How do you grip a surface where greasy side chains sit right beside charged ones? The target here, a phosphopantetheine attachment site from Propionibacteriaceae, offers a helical face that mixes isoleucine and valine with aspartates. A binder has to cover the hydrocarbon without stranding those charges away from water.

The target sequence is: MDEARKALMTAVEDVLYETDLSLANDDTLLKDLGANSIDRVDIIITAMNNLGIRCDLMSFQEARSIGEISEILAAQRA

The starting nanobody is: QVQLVESGGGLVQAGGTLKLSCAASGSITNIYAMAWYRQAPGKQRELVASIFSGGYIDYADSVKGRFTISKDNAENTLYLRMNSLKPEDTAVYYCKALWEARGRWYSYWGQGTQVTVSS

Computed backbone of the complex, before any changes:
Amino acid sequence: MDEARKALMTAVEDVLYETDLSLANDDTLLKDLGANSIDRVDIIITAMNNLGIRCDLMSFQEARSIGEISEILAAQRA
Amino acid sequence: QVQLVESGGGLVQAGGTLKLSCAASGSITNIYAMAWYRQAPGKQRELVASIFSGGYIDYADSVKGRFTISKDNAENTLYLRMNSLKPEDTAVYYCKALWEARGRWYSYWGQGTQVTVSS
């Protein structure tokens, strides 16, 4: 969980250039950080690559928050 | 080994039209999405238009009705037709592609093409 969350937050910083993440938490939606639909997918694939994960993007179809996405990433690391 | 090369930018008067092209080099068959972004001086890069492999298209509110995104699947070329251009459309326009190969995902940016709209 912590490793997946860290990888996701790194991906958010890389994609959402100059975003202030100091108040972000597991309930924070990516769209509330300024992510559009392309940014969201880019963030997810960047985090997957940072963790060495290979999975279908459909696994993330309903995930919008940092916590939701992190949980799916952690589950794929088996 | 995919590269994205934008072209078609330039200087145009307000009310004018430009057509941007983004050519993807290399053999790409698994593109998930392609998009145009733009970045004006001193501002953050923003999404202008996107097209997904399933055919879903989206536009920023500021360009809706004036800009049209399209893709030539045979040539792997993305287009942006920009009508009724305004000075606030002045920016460097970037092409972006999200694609997959052998289970690994990739995100590529082009180098950008300058669009300048004079009043």
């Amino acid at each position: 969980m912590d490793e997946a969350r860290k990888a996701l937050m790194t991906a958010v910083e890389d994609v959402l250039y100059e975003t202030d993440l100091s108040l972000a938490n597991d309930d924070t939606l990516l769209k509330d950080l300024g992510a559009n639909s392309i940014d969201r997918v880019d963030i997810i694939i960047t985090a997957m690559n940072n963790l060495g994960i290979r999975c279908d993007l459909m696994s993330f179809q309903e995930a919008r928050s940092i916590g939701e996405i992190s949980e799916i990433l952690a589950a794929q690391r088996a | 080994q995919v590269q994205l090369v934008e072209s078609g930018g330039g200087l145009v008067q307000a009310g004018g039209t430009l057509k941007l092209s983004c050519a993807a080099s290399g053999s790409i068959t698994n593109i998930y999405a392609m998009a145009w972004y733009r970045q004006a001086p001193g501002k953050q890069r923003e999404l202008v238009a996107s097209i997904f492999s399933g055919g879903y298209i989206d536009y920023a509110d500021s360009v809706k009705g004036r800009f049209t995104i399209s893709k030539d699947n045979a040539e792997n070329t993305l287009y942006l037709r920009m009508n009724s251009l305004k000075p606030e459309d002045t920016a460097v326009y970037y092409c972006k592609a999200l694609w997959e190969a052998r289970g690994r995902w990739y995100s590529y940016w082009g180098q950008g093409t300058q669009v300048t709209v004079s009043s």

Every structure and binding outcome here is computed rather than measured. Numbering runs sequentially along each chain, not by an antibody scheme.

At the start, the binder's A35, Y37, S50 and F52 gather around the target's I38, with Y37 also hydrogen-bonding to target D39. From CDR3, K96, L98 and S107 meet target D42, while W105 lies against target I45, M48 and L57. Each step mutates the binder and is compared with the incumbent, the best design so far.

Problem: What's the predicted binding verdict on K96F/L98M?

Solution: Strongly unfavorable. In CDR3, K96 forms a salt bridge with target D42, and L98 rests against target V41 and D42. The variant has no reliable placement. Phenylalanine cannot balance an aspartate's charge, a plausible cause, though the methionine may contribute.

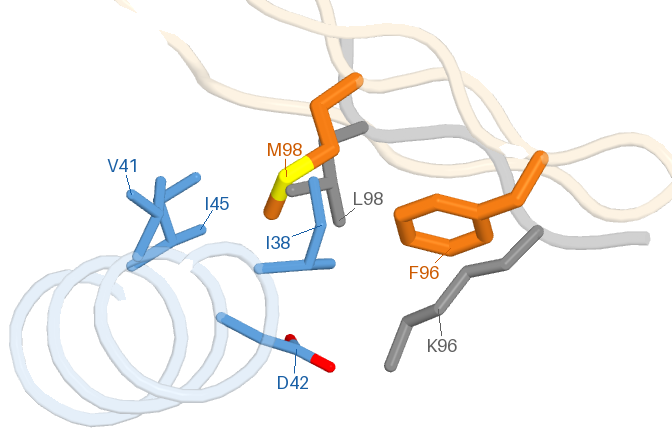
K96F/L98M near target I38, V41, D42 and I45, with old side chains gray, new ones orange and target residues blue. Only one of the repeated predictions is pictured each time, with dashes for its possible hydrogen bonds; a bond that most other predictions lack is treated as absent in the text.

Problem: Does Y32L/Y106R make the modelled association less stable?

Solution: Yes, it becomes less stable. Y32 in CDR1 spans target V41 and L57, but the smaller leucine reaches only V41. Position 106 in CDR3 grazes target I45 either way. Binder Y37 also loses its packing on target I38, and W105 on target M48, so the cost may be spread across the interface.

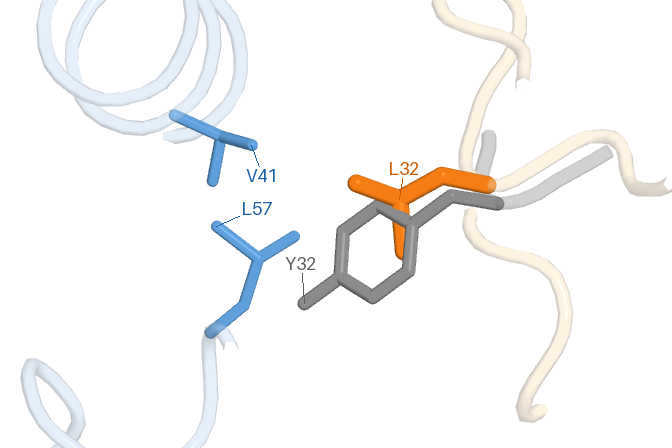
Y32L beside target V41 and L57.

Problem: Would you expect K96H/R104E to destabilise the complex?

Solution: Yes, likely severely. R104 in CDR3 lies against the target's like-charged R54, so glutamate looks attractive on paper, yet no convincing complex emerges. Histidine is shorter than lysine and mostly neutral, so losing the bridge to target D42 is again a suspect.

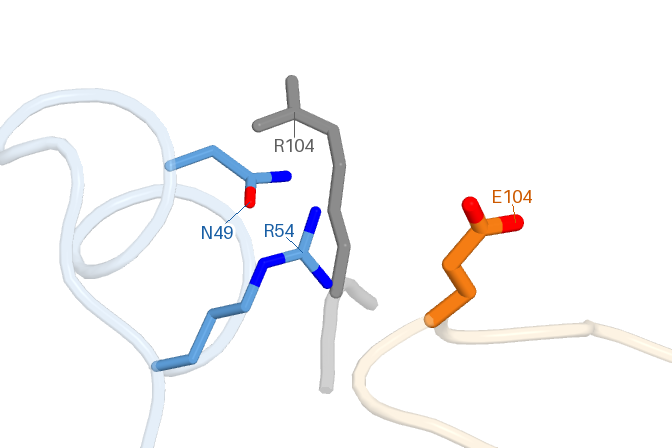
R104E near target N49 and R54.

Problem: How does predicted binding respond to T29D/D58E?

Solution: Favorably, with stronger binding. In CDR2, D58 has no lasting contact, whereas E58 hydrogen-bonds to target S37. The extra methylene probably brings the carboxylate within reach. Position 29 in CDR1 stays clear of the target, though its share cannot be separated. Both mutations enter the incumbent.

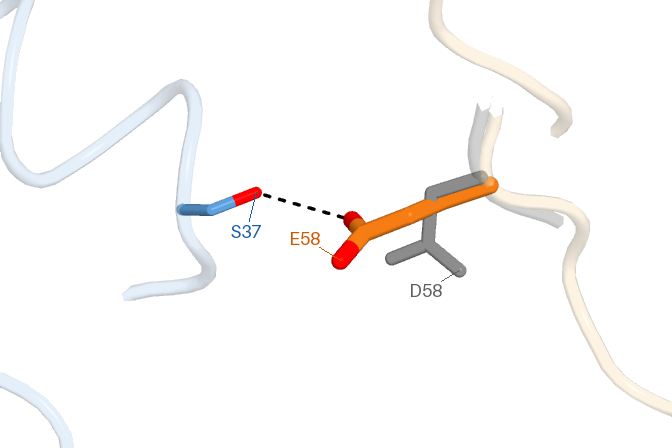
D58E beside target S37.

Problem: Does G103W/W105I/Y106W loosen the predicted association?

Solution: Yes, drastically. W105 covers target I45, M48 and L57 and makes a backbone hydrogen bond to N49, while its CDR3 neighbours G103 and Y106 only brush target R54 and I45. The variant finds no dependable fit. Replacing a flexible glycine and redistributing so much bulk may distort the loop.

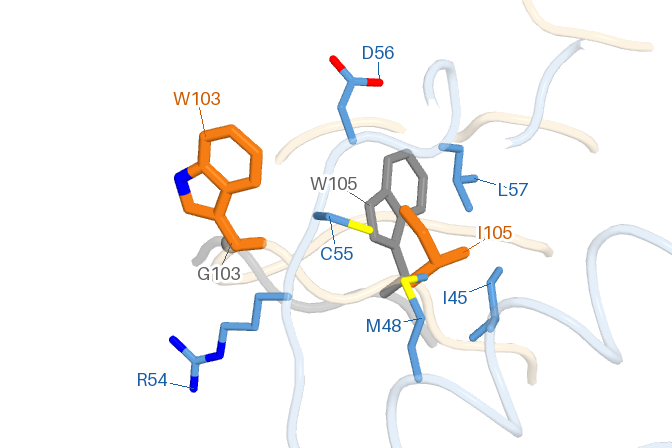
G103W and W105I, overlaid on the earlier pose, near target I45, M48, R54 and L57.

Problem: Would you expect A35Y/L98I to unsettle the complex?

Solution: Yes, it is likely much less stable. The small A35 of CDR1 sits against target I38, and L98 now touches target V41, D42 and I45. The variant's position is uncertain. Tyrosine may be too large for the space, and isoleucine's branch near the backbone may also fit poorly.

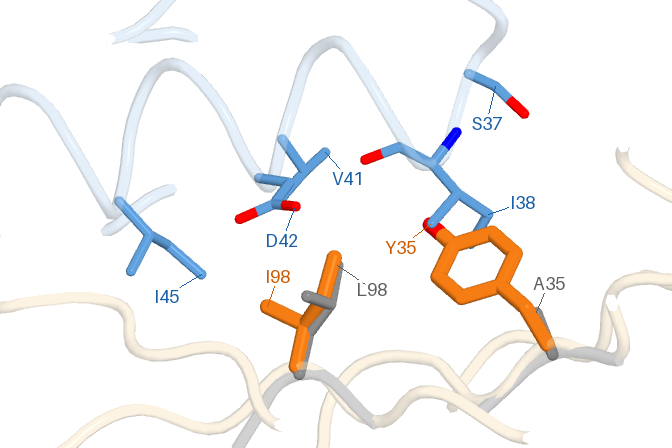
A35Y/L98I, overlaid on the earlier pose, near target I38, V41, D42 and I45.

Problem: What's the computed verdict on Y106K/S107N?

Solution: Much weaker binding. In CDR3, S107 donates a hydrogen bond to target D42, and Y106 skims target I45. No trustworthy arrangement is found for the variant. Asparagine can donate too, but may be too bulky here, and the lysine's role is unresolved.

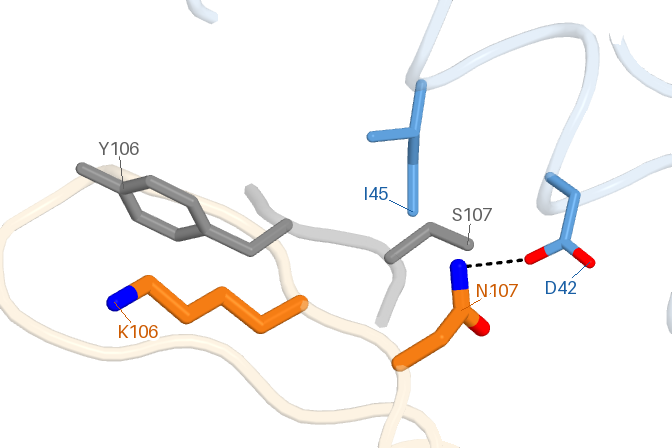
Y106K/S107N near target D42 and I45.

Problem: Does E58H/G103D/W105L make the modelled association less stable?

Solution: Yes, far less. H58 gives up the hydrogen bond to target S37. L105 keeps target I45, L57 and the backbone bond to N49 but misses M48, and binder Y32 slips off target V41. D103 gains a backbone-mediated hydrogen bond with target R54, apparently too little to compensate.

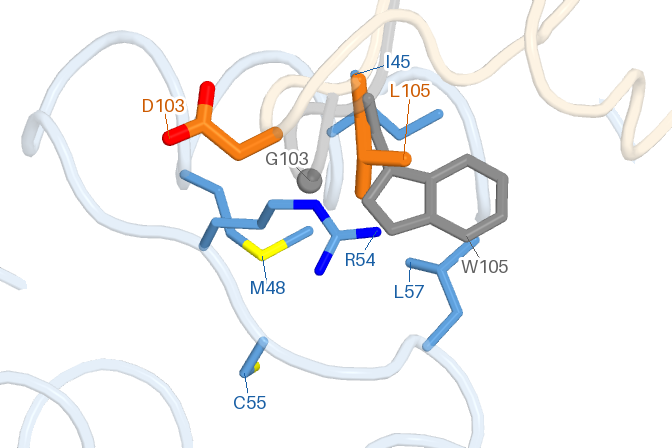
G103D and W105L near target I45, M48, R54 and L57.

Problem: Would you expect F52Y/L98P to destabilise the complex?

Solution: Yes, probably by a wide margin. In CDR2, Y52 keeps phenylalanine's contact with target I38 and trades packing on S37 for a hydrogen bond. P98 retains target V41 but loses D42 and I45. Proline's short reach and rigid backbone make it the likelier culprit.

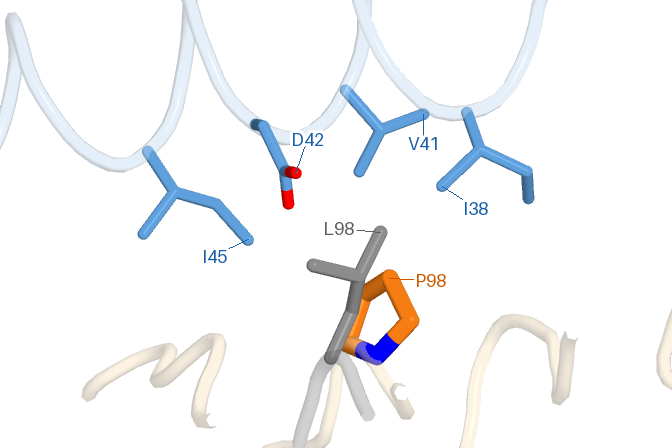
L98P facing target I38, V41, D42 and I45.

Problem: What's the predicted binding verdict on N30F/F52W/S107A?

Solution: Favorable. W52 keeps target S37 and I38, and its larger ring system extends to V41. A107 packs against target D42 in place of serine's hydrogen bond, while position 30 in CDR1 makes no steady contact. Binder L98 gains target I38, although framework Q44 loses a hydrogen bond to target E18. Broader hydrophobic coverage plausibly explains the gain, and all three mutations carry forward.

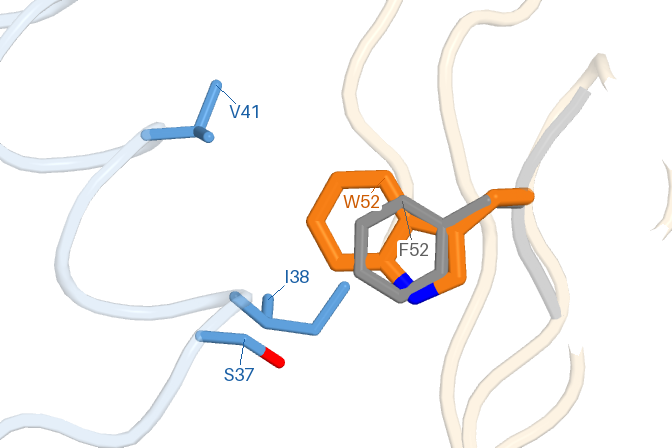
F52W against target S37, I38 and V41.

Problem: Does S50F/G103L weaken the predicted association?

Solution: Yes, greatly. S50 in CDR2 nestles against target I38, and G103 just brushes target R54. The variant has no well-defined docking position. Phenylalanine may overfill the space around I38, or leucine may restrict the CDR3 loop.

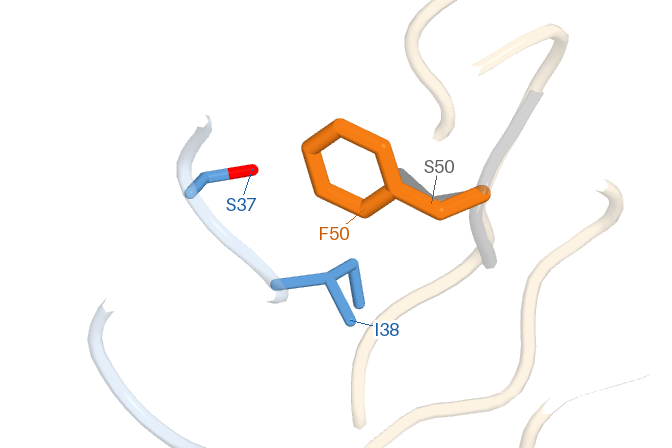
S50F, overlaid on the earlier pose, beside target S37 and I38.

Problem: Would you expect Y32L/W99L to destabilise the complex?

Solution: No, the complex is likely stabilised, though the contacts don't explain why. L32 only skims target V41 and L57, where tyrosine packed. Position 99 in CDR3 has no persistent contact, and binder W105 loses a hydrogen bond to the backbone of target C55. Y32L appeared in a losing pair earlier, so its companion mutation or the changed background probably matters. Both mutations join the incumbent.

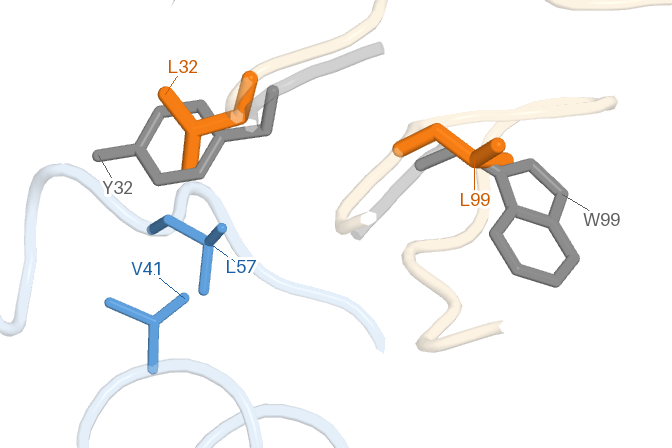
Y32L/W99L, with target V41 and L57.

Problem: What's the computed verdict on A101S/W105M?

Solution: Indifferent, with no real change. W105 by now packs on target I45 and L57. Methionine keeps I45 and the backbone bond to N49 but lets go of L57. Binder R104 gains packing on target N49, L98 loses target I45, and CDR3 position 101 stays out of contact. These shifts seem to balance, and the incumbent stands.

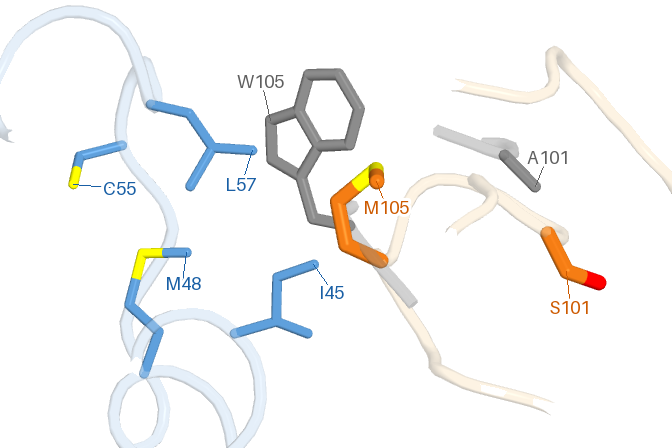
A101S/W105M, with target I45, M48, C55 and L57.

Problem: Does Y56I/W105M/Y106G make the modelled association less stable?

Solution: No, stability is about the same, so the incumbent stays. M105 again holds target I45 and N49 without L57, and R104 again settles against N49. Binder K96 loses packing on target D42. Position 56 in CDR2 has no steady contact and 106 remains marginal to target I45, suggesting that neither tyrosine bears much load.

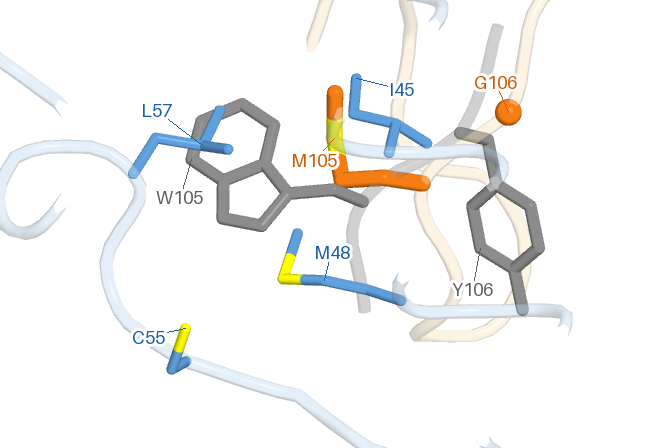
W105M and Y106G near target I45, M48, C55 and L57.

Problem: Would you expect A33Q/A107S to destabilise the complex?

Solution: Yes, likely a great deal. A33 in CDR1 lies at the edge of target I38, and A107 rests on target D42. The variant cannot be placed with confidence. Earlier incumbents accommodated serine at 107, so suspicion falls on glutamine crowding the I38 region.

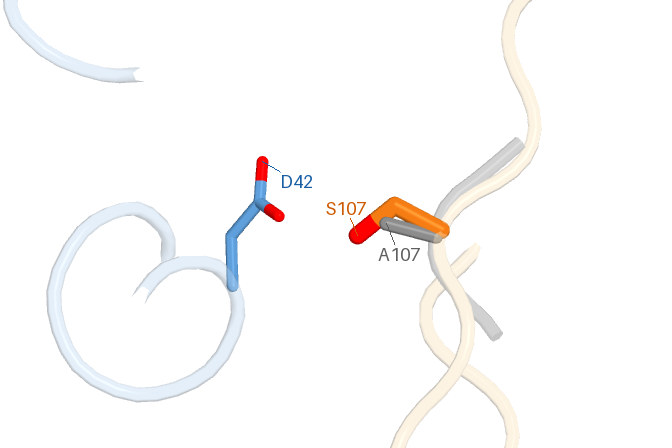
A107S, overlaid on the earlier pose, beside target D42.

Problem: What's the predicted binding verdict on D29S/W105M?

Solution: No real change, and the incumbent is retained. Position 29 remains out of steady contact, and M105 once more keeps target I45 and the backbone bond to N49 while dropping L57. Methionine's flexible, nonpolar chain appears to be an adequate substitute here.

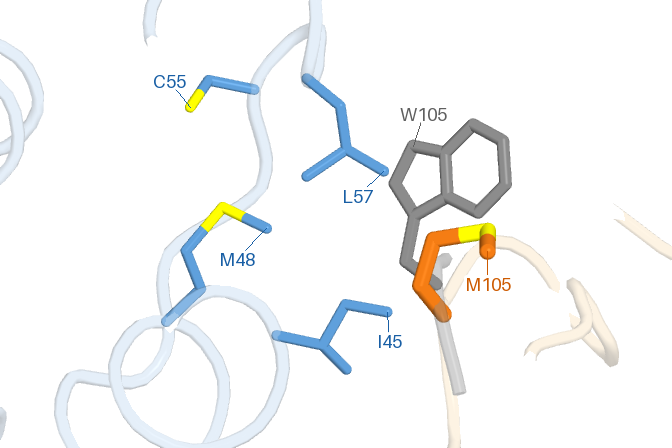
W105M near target I45, M48, C55 and L57.

The best design is the one from step twelve, carrying T29D/N30F/Y32L/F52W/D58E/W99L/S107A. It is predicted to bind far better than the start, with a confidently modelled interface.

Its sequence is: QVQLVESGGGLVQAGGTLKLSCAASGSIDFILAMAWYRQAPGKQRELVASIWSGGYIEYADSVKGRFTISKDNAENTLYLRMNSLKPEDTAVYYCKALLEARGRWYAYWGQGTQVTVSS

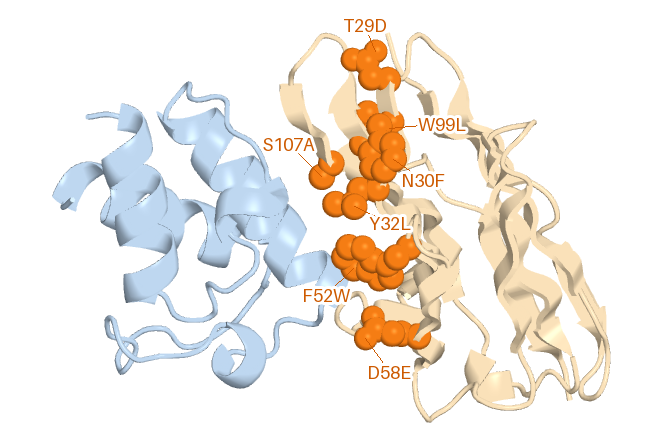
The final complex, with the target pale blue, the binder pale orange and side chains that differ from the start as orange spheres.

So what does this target want? Since mutations always arrive together, the lessons for single positions are inferences. The predictions favor a close-fitting cradle for target I38, with small side chains at binder positions 33, 35 and 50, tryptophan at 52, and leucine at 98 stretching across to target V41, D42 and I45. They favor polar partners around it: lysine at 96 for target D42, Y37 for target D39, and glutamate at 58 for target S37. Framework L47 covers target N36, and R104 meets target N49 and R54.

Position 107 does well with a small residue such as alanine. Position 105 suits tryptophan or methionine, lying on target I45 with its backbone bonded to N49. The predictions argue against adding bulk around I38, removing the charge at 96, or replacing L98 or G103, since every variant that does so fares far worse.